# Reading a mixed-charge site on the phage XkdN-like protein, mutation by mutation

This site on the phage XkdN-like protein is awkward because it mixes charges with grease. Asp51, Asp140 and Asp144 are acidic, while Arg54, Lys61 and Lys70 are basic. Val50, Phe76, Leu147 and Phe152 offer nonpolar surface between them. A binder has to put the right charge in the right place and still bury something oily. The structures and the outcomes below are all computed estimates; nothing here has been measured in a lab.

Target sequence: MSEYSALDPVREQEILDGLFETVSNLPEETVFIGRLGLRVTLRGLTSSKVDAIRERCTVRKTTKGQVTEKIDSELFNAALIKEATSMLEVVKKANNGEDQSGKAQSVKLSGWDDSRLTSRLKLSGGEEAIRRLLLAGELDAVGDKVLEISGFGVDIEDVKN

The binder is a 63-residue helical miniprotein. Each step tested mutations on the template, meaning the best design up to that point.

Starting binder sequence: MSLRQLEYLFRRMKRKAREGKMDEYAKRYVEDIDSSLDGKDYTKEQIKEILEEAYERNKEYLK

This is the structural model for those sequences.
Amino acid sequence: MSEYSALDPVREQEILDGLFETVSNLPEETVFIGRLGLRVTLRGLTSSKVDAIRERCTVRKTTKGQVTEKIDSELFNAALIKEATSMLEVVKKANNGEDQSGKAQSVKLSGWDDSRLTSRLKLSGGEEAIRRLLLAGELDAVGDKVLEISGFGVDIEDVKN
Amino acid sequence: MSLRQLEYLFRRMKRKAREGKMDEYAKRYVEDIDSSLDGKDYTKEQIKEILEEAYERNKEYLK
Repeated sequence: MSEYSALDPVREQEILDGLFETVSNLPEETVFIGRLGLRVTLRGLTSSKVDAIRERCTVRKTTKGQVTEKIDSELFNAALIKEATSMLEVVKKANNGEDQSGKAQSVKLSGWDDSRLTSRLKLSGGEEAIRRLLLAGELDAVGDKVLEISGFGVDIEDVKN
Repeated sequence: MSLRQLEYLFRRMKRKAREGKMDEYAKRYVEDIDSSLDGKDYTKEQIKEILEEAYERNKEYLK
């Protein structure tokens, strides 16, 4: 049985408030896709959200009573990226052959399904936009970032008394 | 280890292989596993066993 000191109620509330504040504020990171000039801000996903995405991207086949499964990895990465994206910007510089003032300009999109993006590419939604715009390596890399900031690969250390 | 975590670790192995951060034999092993998972039908448990072995063999590349 572990030994754990009782805390006074005020200190207990402060510790618990810290926990719930952390749970409410999922980590964010911004990545830049230089080929496209895209700046993508990603927010970590909960375990239940990742599991739901994985489930809908898994194809199952039953042959002679045995169930096999295969995940559609391109769809999985696109769905992760779409769900995790909290801000999407196109970064371009004003350039008419004149000296720049040193300022870059950006256009903020409402998301991967922004009509300025989907209408021009003749796409039905944000997951298609992601799959059309990103190269296979970029799709993998950004999907990996989503999983990383969602806590995949974190080692749980043993607690010592 | 969960299948979810094993899948993530395998994605990292593939990345290291593509970046040239594995010796040639380890890279080939990872590429063969990836090709097999794409080309054959496996149960969830078979996938987990394959990825567990891949992790144990290559875990020093993931540090």

## Arg18Lys + Gly39Glu

The Arg18Lys + Gly39Glu variant was predicted to associate with the target more readily than the template, so both mutations were carried forward. Residue 18, on the binder's first helix, went from grazing the target's Asp140 to forming a salt bridge with it. Glu39, at the end of the second helix, made only slight contact with the target's Lys70, where Gly39 had made none that lasted. Both changes put opposite charges near each other, which probably helped, but their shares can't be separated.

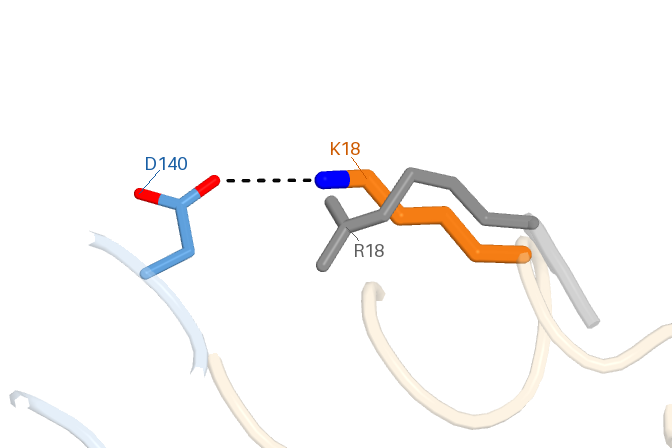
Close-up of Arg18Lys near the target's Asp140, with the old side chain in gray, the new one in orange and the target residue in blue. These views use one predicted model apiece and draw its polar contacts as dashes; the discussion ignores those that don't recur across predictions.

## Glu7Ser + Tyr8Leu + Tyr42Arg

I'd call Glu7Ser + Tyr8Leu + Tyr42Arg a clear loser for predicted binding, and the template stayed as it was. In the template, Glu7 formed a salt bridge with the target's Arg54, and Tyr8 packed against Leu147, Phe152 and Gly153. Tyr42, in the loop before the third helix, paired with Glu69 backbone to backbone. The model gave no trustworthy pose for the variant, so there are no new contacts to compare. Ser cannot replace Glu7's charge and Leu has no aromatic ring, which may be part of the reason.

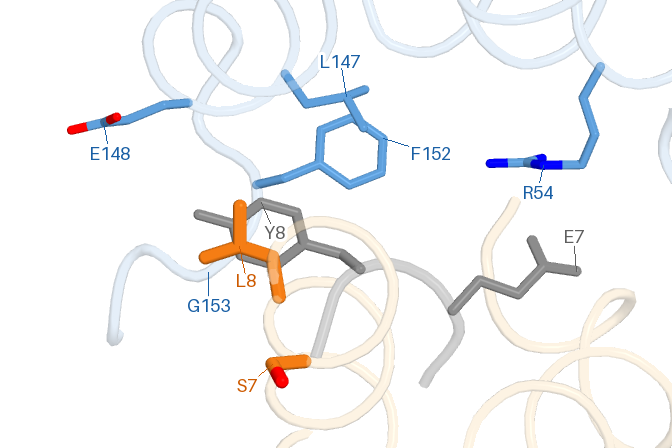
Close-up of Glu7Ser and Tyr8Leu with the target's Arg54, Leu147, Glu148, Phe152 and Gly153.

## Leu37Lys + Glu39Gly + Glu52Asp

With Leu37Lys + Glu39Gly + Glu52Asp in place, the binder fell far short of the template in the predictions, and none of the three was kept. Leu37 and Glu39 had each touched the target's Lys70 only lightly, and Glu52 had no lasting contact. The variant's placement was too uncertain to interpret. Lys37 would bring a positive charge towards Lys70, a plausible problem, but such small lost contacts don't explain so large a drop.

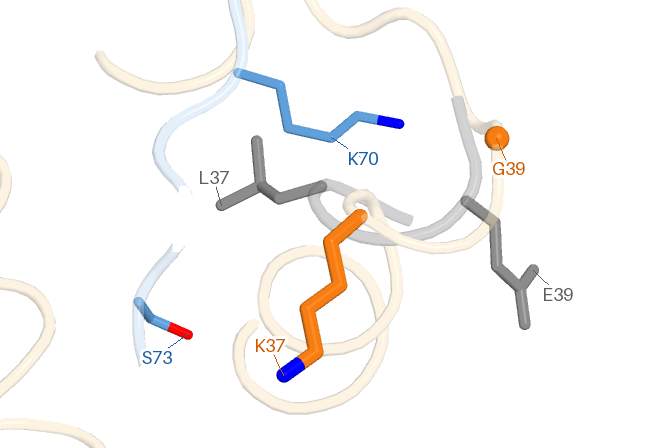
Close-up of Leu37Lys and Glu39Gly, laid onto the earlier design's pose, with the target's Lys70 and Ser73.

## Lys40Tyr + Asp41Gln + Ile47Tyr

The Lys40Tyr + Asp41Gln + Ile47Tyr variant was predicted to associate less readily than the template, which was retained. Asp41, in the loop between helices two and three, had formed salt bridges with the target's Lys61 and Lys70. Gln41 still packed against Thr68, Glu69 and Lys70, but it is uncharged, so the salt bridges were gone, and that probably hurt. Tyr47 swapped Ile47's packing on Glu69 for a light touch on Arg54, while Tyr40 changed little. Elsewhere, the binder's Arg4 lost its hydrogen bond to the backbone of Ser47, and Lys44 lost its packing on Glu69.

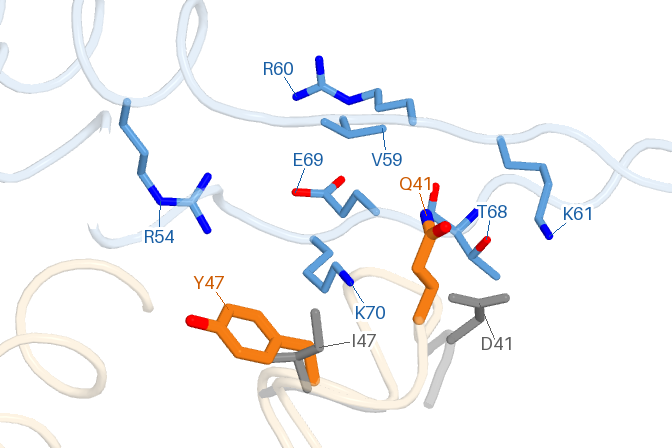
Close-up of Asp41Gln and Ile47Tyr with the target's Arg54, Val59, Arg60, Lys61, Thr68, Glu69 and Lys70.

## Asp41Asn + Tyr42Lys

I'd call Asp41Asn + Tyr42Lys a heavy loser for predicted binding, so the template stood. Asn41 kept its packing on the target's Thr68 but lost both salt bridges, to Lys61 and Lys70, as expected when an acid becomes a neutral amide. Lys42 kept the backbone pairing with Glu69 that Tyr42 had made. The loss of charge at 41 is therefore the likelier culprit, though the two mutations were never separated. Arg4's hydrogen bond to Ser47 and Ile47's packing on Glu69 also disappeared.

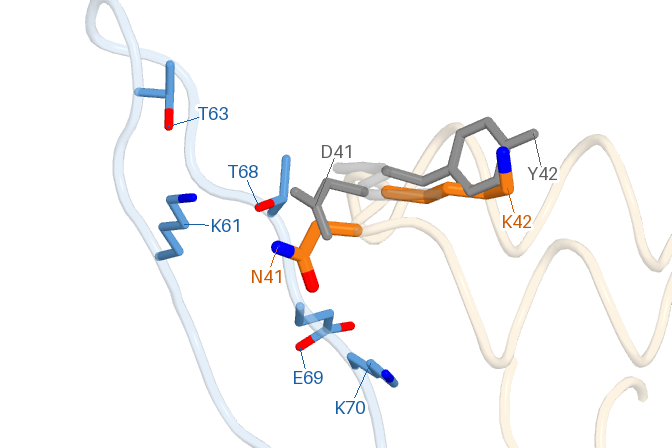
Close-up of Asp41Asn and Tyr42Lys with the target's Lys61, Thr63, Thr68, Glu69 and Lys70.

## Thr43Gln + Lys44Asn

With Thr43Gln + Lys44Asn in place, the binder did far worse than the template by prediction, and neither mutation was adopted. Thr43 had packed against the target's Gln66, and Lys44, at the start of the third helix, against Glu69. The variant had no reliable modelled pose. Asn44 gives up a positive charge beside an acid, which may have contributed, but the contacts can't settle it.

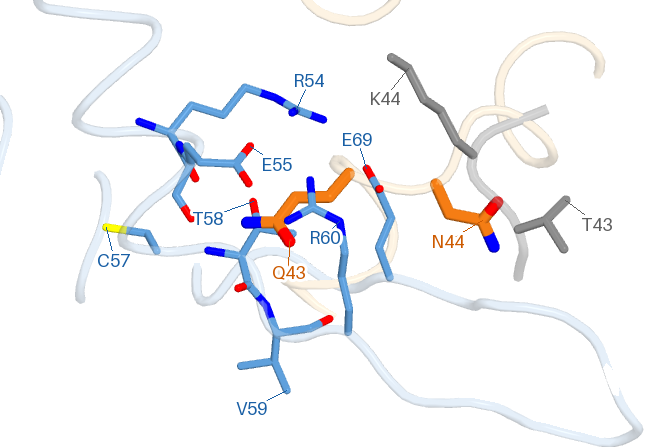
Close-up of Thr43Gln and Lys44Asn, laid onto the earlier design's pose, with the target's Arg54, Glu55, Cys57, Thr58, Val59, Arg60 and Glu69.

## Arg4Met + Lys18Arg + Glu52Met

The Arg4Met + Lys18Arg + Glu52Met variant was predicted to associate more readily than the template, and it became the new one. Arg4, on the first helix, had formed a salt bridge with the target's Asp51 and a hydrogen bond to the backbone of Ser47. Met4 gave those up and packed against Val50, Phe76, Leu147 and Phe152. A nonpolar side chain suits that greasy patch, which is my best guess at the gain. Arg18 kept the salt bridge with Asp140, and residue 52 had no lasting contact either way. Arg11 also gained a salt bridge with Asp140 and Tyr8 gained packing on Glu148, while Ile47 lost its packing on Glu69.

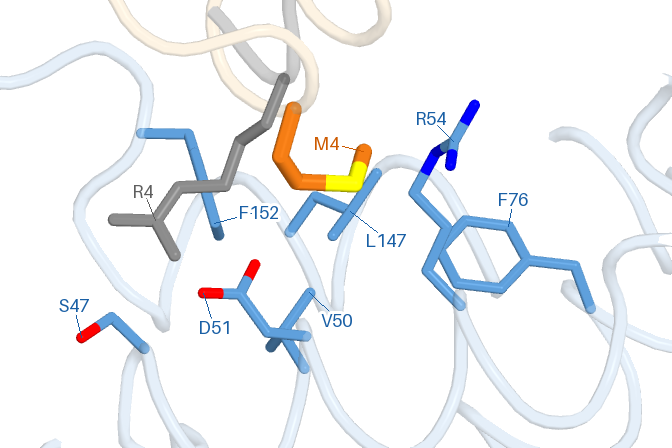
Close-up of Arg4Met with the target's Ser47, Val50, Asp51, Arg54, Phe76, Leu147 and Phe152.

## Leu3Glu + Met4Asp + Glu39Gly

I'd call Leu3Glu + Met4Asp + Glu39Gly a decided loser for predicted binding, and the template was unchanged. Leu3 had packed on the target's Arg54, Met4 had covered the nonpolar patch, and Glu39 had only brushed Lys70. No pose could be trusted for the variant. Putting a charged Asp against nonpolar surface is a reasonable suspect, but only a suspect.

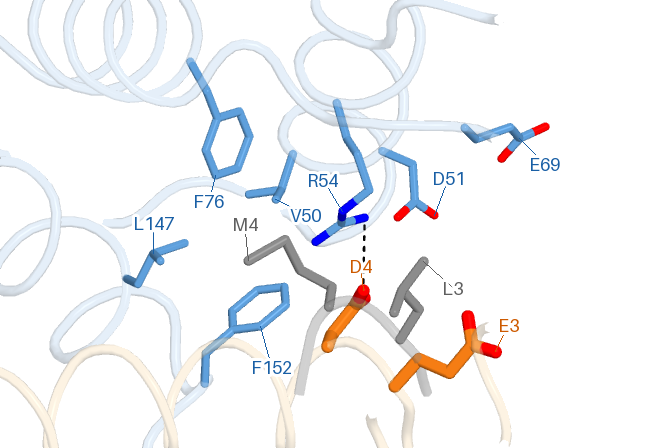
Close-up of Leu3Glu and Met4Asp with the target's Val50, Asp51, Arg54, Glu69, Phe76, Leu147 and Phe152.

## Arg11Glu + Lys44His

With Arg11Glu + Lys44His in place, the binder was predicted to fall well behind the template, so it was dropped. Arg11, midway along the first helix, had formed salt bridges with the target's Asp140 and Asp144, hydrogen bonds to Asn77 and the backbone of Asp140, and packing on Leu147. Glu11 held no lasting contact at all. An acid facing two acids should be repelled, which fits the result. His44 kept its packing on Glu69 and added a hydrogen bond to it, so position 44 looks less likely to blame.

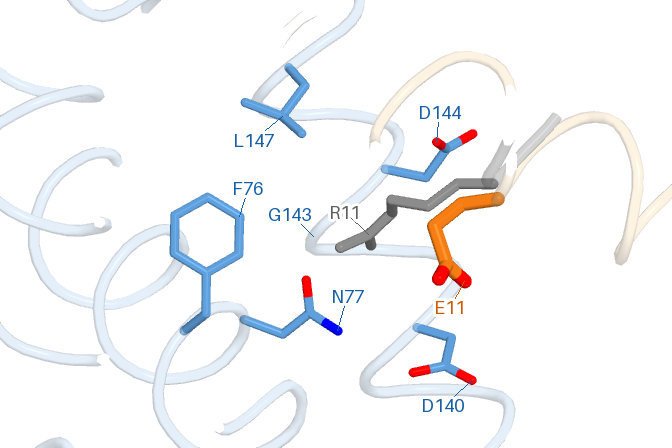
Close-up of Arg11Glu with the target's Phe76, Asn77, Asp140, Gly143, Asp144 and Leu147.

## Leu3Phe + Glu7Asn + Glu39Met

The Leu3Phe + Glu7Asn + Glu39Met variant was predicted to associate much less readily than the template, which remained in place. The binder settled in a different pose, with Phe3, Asn7 and Met39 all packing on the target's Ile156. Asn7 also hydrogen-bonded to the backbone of Phe152, but the salt bridge from Glu7 to Arg54 was gone. Because the whole binder moved, the contacts don't show which mutation mattered.

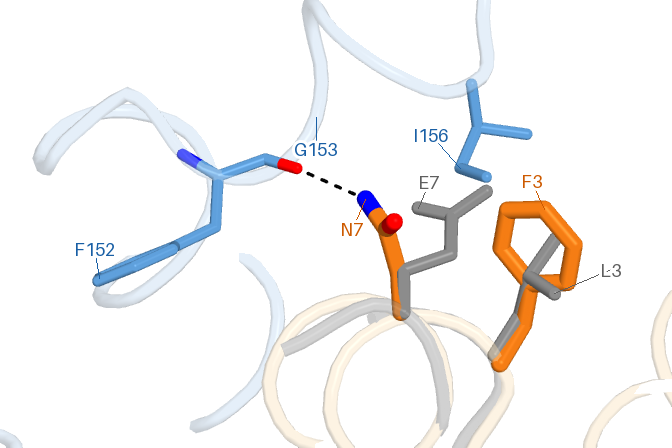
Close-up of Leu3Phe and Glu7Asn with the target's Phe152, Gly153 and Ile156, the old binder laid onto the new pose.

## Leu3Val + Arg11Pro + Asp41Gly

I'd call Leu3Val + Arg11Pro + Asp41Gly a loser by a wide margin in predicted binding, and the template carried on. Leu3 had packed on the target's Arg54, Arg11 had bridged Asp140 and Asp144, and Asp41 had bridged Lys61 and Lys70. The variant's pose was too doubtful to read. Pro11 and Gly41 both remove a charge, and proline also tends to disrupt a helix, so there are several possible causes.

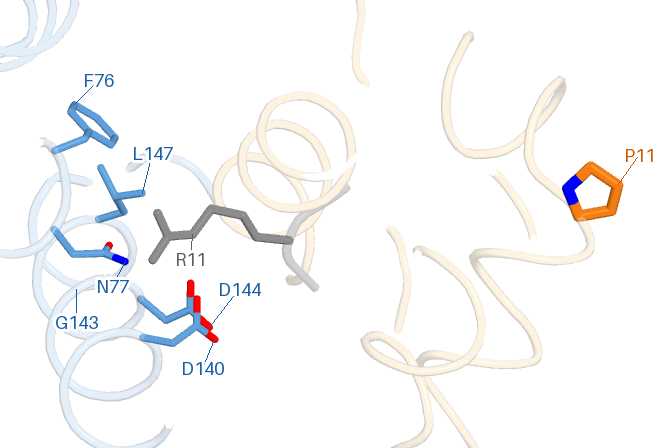
Close-up of Arg11Pro, laid onto the earlier design's pose, with the target's Phe76, Asn77, Asp140, Gly143, Asp144 and Leu147.

## Glu39Met + Lys40Glu

With Glu39Met + Lys40Glu in place, the binder roughly matched the template in the predictions, so the template was kept. Met39 touched the target's Lys70 as lightly as Glu39 had. Residue 40 hydrogen-bonded to Lys70 through its own backbone both before and after, which may be why changing its side chain mattered so little.

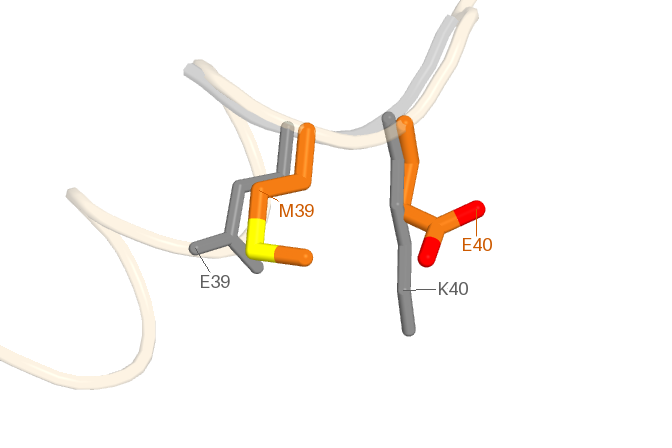
Close-up of Glu39Met and Lys40Glu, with no target residue close enough to be drawn.

## Met1Ser + Asn58Ser + Lys63Arg

The Met1Ser + Asn58Ser + Lys63Arg variant was predicted to associate more readily than the template, and all three mutations were carried forward. Met1 had no lasting contact, whereas Ser1 hydrogen-bonded to the target's Asp51 through both its backbone and its side chain. A small hydroxyl group suits an acidic partner, so this is the likeliest source of the gain. Positions 58 and 63 touched nothing steadily before or after. Gln5 also gained a hydrogen bond to the backbone of Gly153.

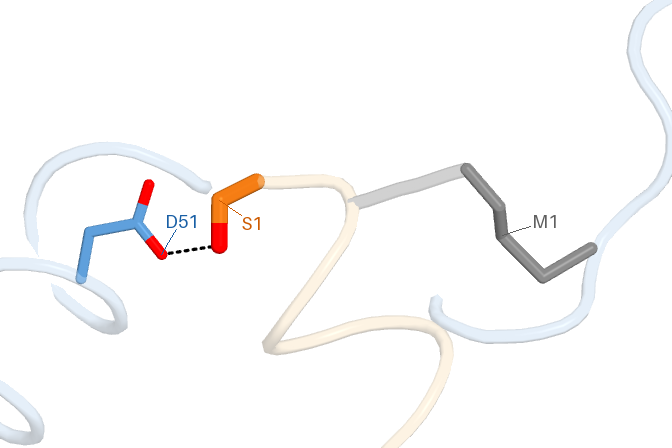
Close-up of Met1Ser with the target's Asp51, the old binder laid onto the new pose.

## Met4Asp + Asp41Phe + Ile50Ala

I'd call Met4Asp + Asp41Phe + Ile50Ala a severe loser for predicted binding, and the template was left alone. Asp4 formed a salt bridge with the target's Arg54 but sat near the like-charged Asp51, and it lost the packing on Val50, Phe76 and Leu147. Phe41 packed more widely, reaching Val59 and Glu69, yet gave up the salt bridges to Lys61 and Lys70. Position 50 made no lasting contact either way. Ser1's hydrogen bonds to Asp51 and Arg11's salt bridge with Asp140 were lost too. Misplaced charge at 4 and missing charge at 41 both fit the drop.

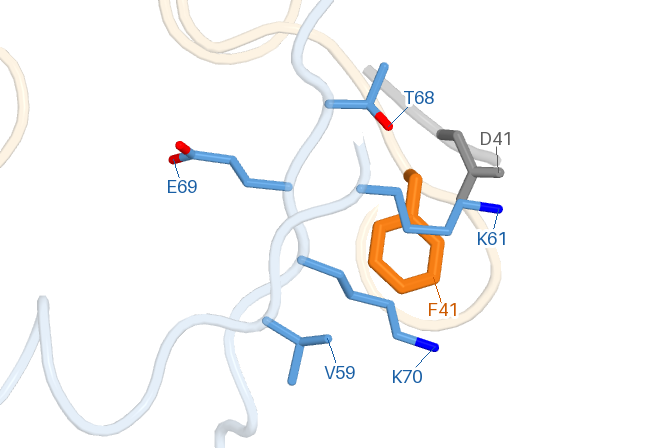
Close-up of Asp41Phe with the target's Val59, Lys61, Thr68, Glu69 and Lys70.

## Glu7Asp + Tyr8Trp + Tyr42Trp

With Glu7Asp + Tyr8Trp + Tyr42Trp in place, the binder underperformed the template in the predictions, and it was set aside. Asp7 kept the salt bridge with the target's Arg54 but, being shorter, lost the packing on it. Trp8 kept all of Tyr8's packing and added Asp144, while Trp42 kept the backbone pairing with Glu69. The losses lay mostly elsewhere: Ser1's backbone hydrogen bond to Asp51, Gln5's to the backbone of Gly153, and Arg15's salt bridge with Asp140. The contacts don't say which mutation caused them.

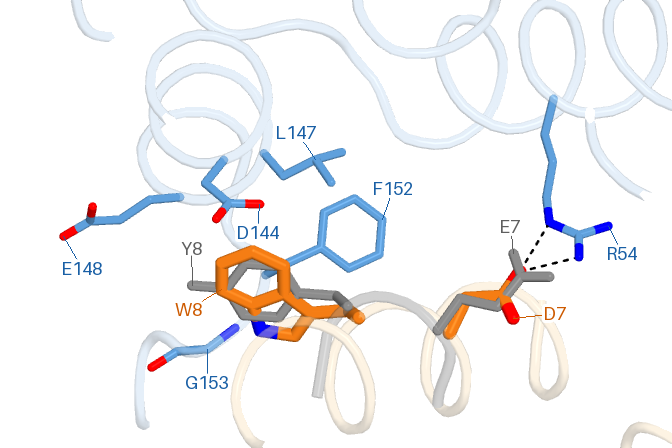
Close-up of Glu7Asp and Tyr8Trp with the target's Arg54, Asp144, Leu147, Glu148, Phe152 and Gly153.

## Leu3Arg + Arg11His + Asp38Ser

The Leu3Arg + Arg11His + Asp38Ser variant was predicted to associate far less readily than the template, which held its place. Arg3 gained a salt bridge with the target's Glu69 but sat near Arg54, another positive charge. His11 kept only packing on Asp144, losing every salt bridge and hydrogen bond of Arg11. Ser38 merely grazed Lys70, where Asp38 had made a backbone hydrogen bond. Glu7 lost its contacts with Arg54, and Ser1 its backbone hydrogen bond to Asp51. Histidine's weaker positive charge is one likely factor among several.

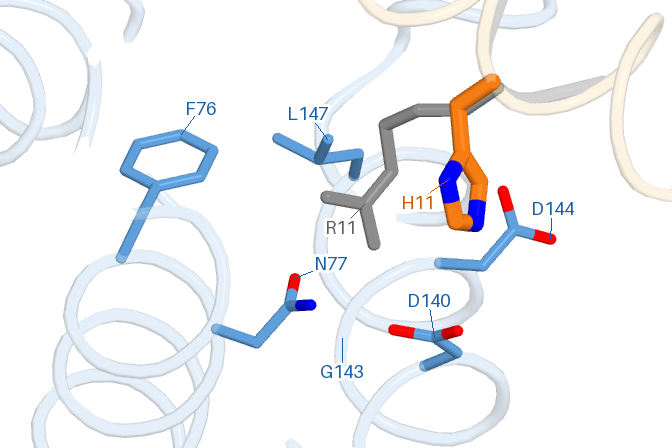
Close-up of Arg11His with the target's Phe76, Asn77, Asp140, Gly143, Asp144 and Leu147.

## Leu3Glu + Met4Asp + Glu39Gly, on the newer template

I'd call Leu3Glu + Met4Asp + Glu39Gly a loser by a long way on this template as well, again by prediction, and it was not kept. This time the pose could be read. Glu3 had no lasting contact, where Leu3 had packed on the target's Arg54. Asp4 bridged Arg54 and still packed on Phe152, but it sat near Asp51 and lost Val50, Phe76 and Leu147. Gly39 touched Lys70 as lightly as Glu39 had. Arg15 lost its salt bridge with Asp140, and Ser1 its backbone hydrogen bond to Asp51. Trading nonpolar contact for an acid near another acid probably cost more than the new salt bridge returned.

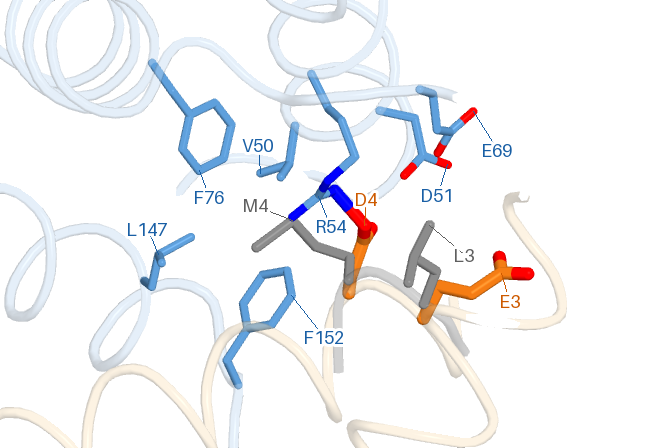
Close-up of Leu3Glu and Met4Asp with the target's Val50, Asp51, Arg54, Glu69, Phe76, Leu147 and Phe152.

## The best design

The best design overall was the Met1Ser + Asn58Ser + Lys63Arg variant. Compared with the starting binder it carries Met1Ser, Arg4Met, Gly39Glu, Glu52Met, Asn58Ser and Lys63Arg, with position 18 back to Arg. It was predicted to bind far better than the start.

Final binder sequence: SSLMQLEYLFRRMKRKAREGKMDEYAKRYVEDIDSSLDEKDYTKEQIKEILMEAYERSKEYLR

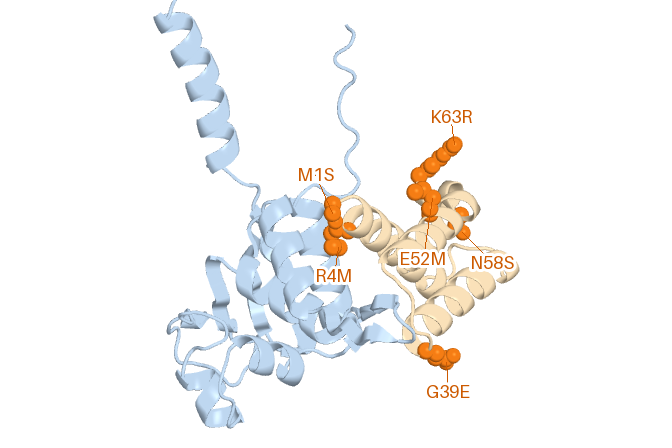
The whole final complex, with the target in pale blue, the binder in pale orange and the side chains that differ from the start as orange spheres.

## What this target wants from a binder

The predictions favor a first helix that alternates between charge and grease. Position 11 wants Arg to answer the target's Asp140 and Asp144; Glu, Pro and His all appeared in variants that did far worse. Position 18 accepted Lys or Arg, both of which bridge Asp140. Position 4 favors a nonpolar residue such as Met over the patch formed by Val50, Phe76, Leu147 and Phe152, and Asp is best avoided there. Leu3 is worth keeping against Arg54, since Glu, Phe, Val and Arg all came in losing combinations. Glu7 suits Arg54, and an aromatic residue at 8 suits Leu147 and Phe152. Ser1 looks useful beside Asp51.

In the loop, position 41 wants Asp to bridge Lys61 and Lys70. Gln, Asn, Gly and Phe all came with weaker predictions, even when packing survived or grew. Position 42 works through its backbone, so its side chain may matter less. Positions 39 and 40 look tolerant, as Glu39Met + Lys40Glu changed almost nothing.

Most of these mutations were tested in groups, so the lessons for single positions are inferences. The safest reading is to match the charges at 11 and 41, keep position 4 nonpolar, and avoid placing acids near Asp51, Asp140 or Asp144.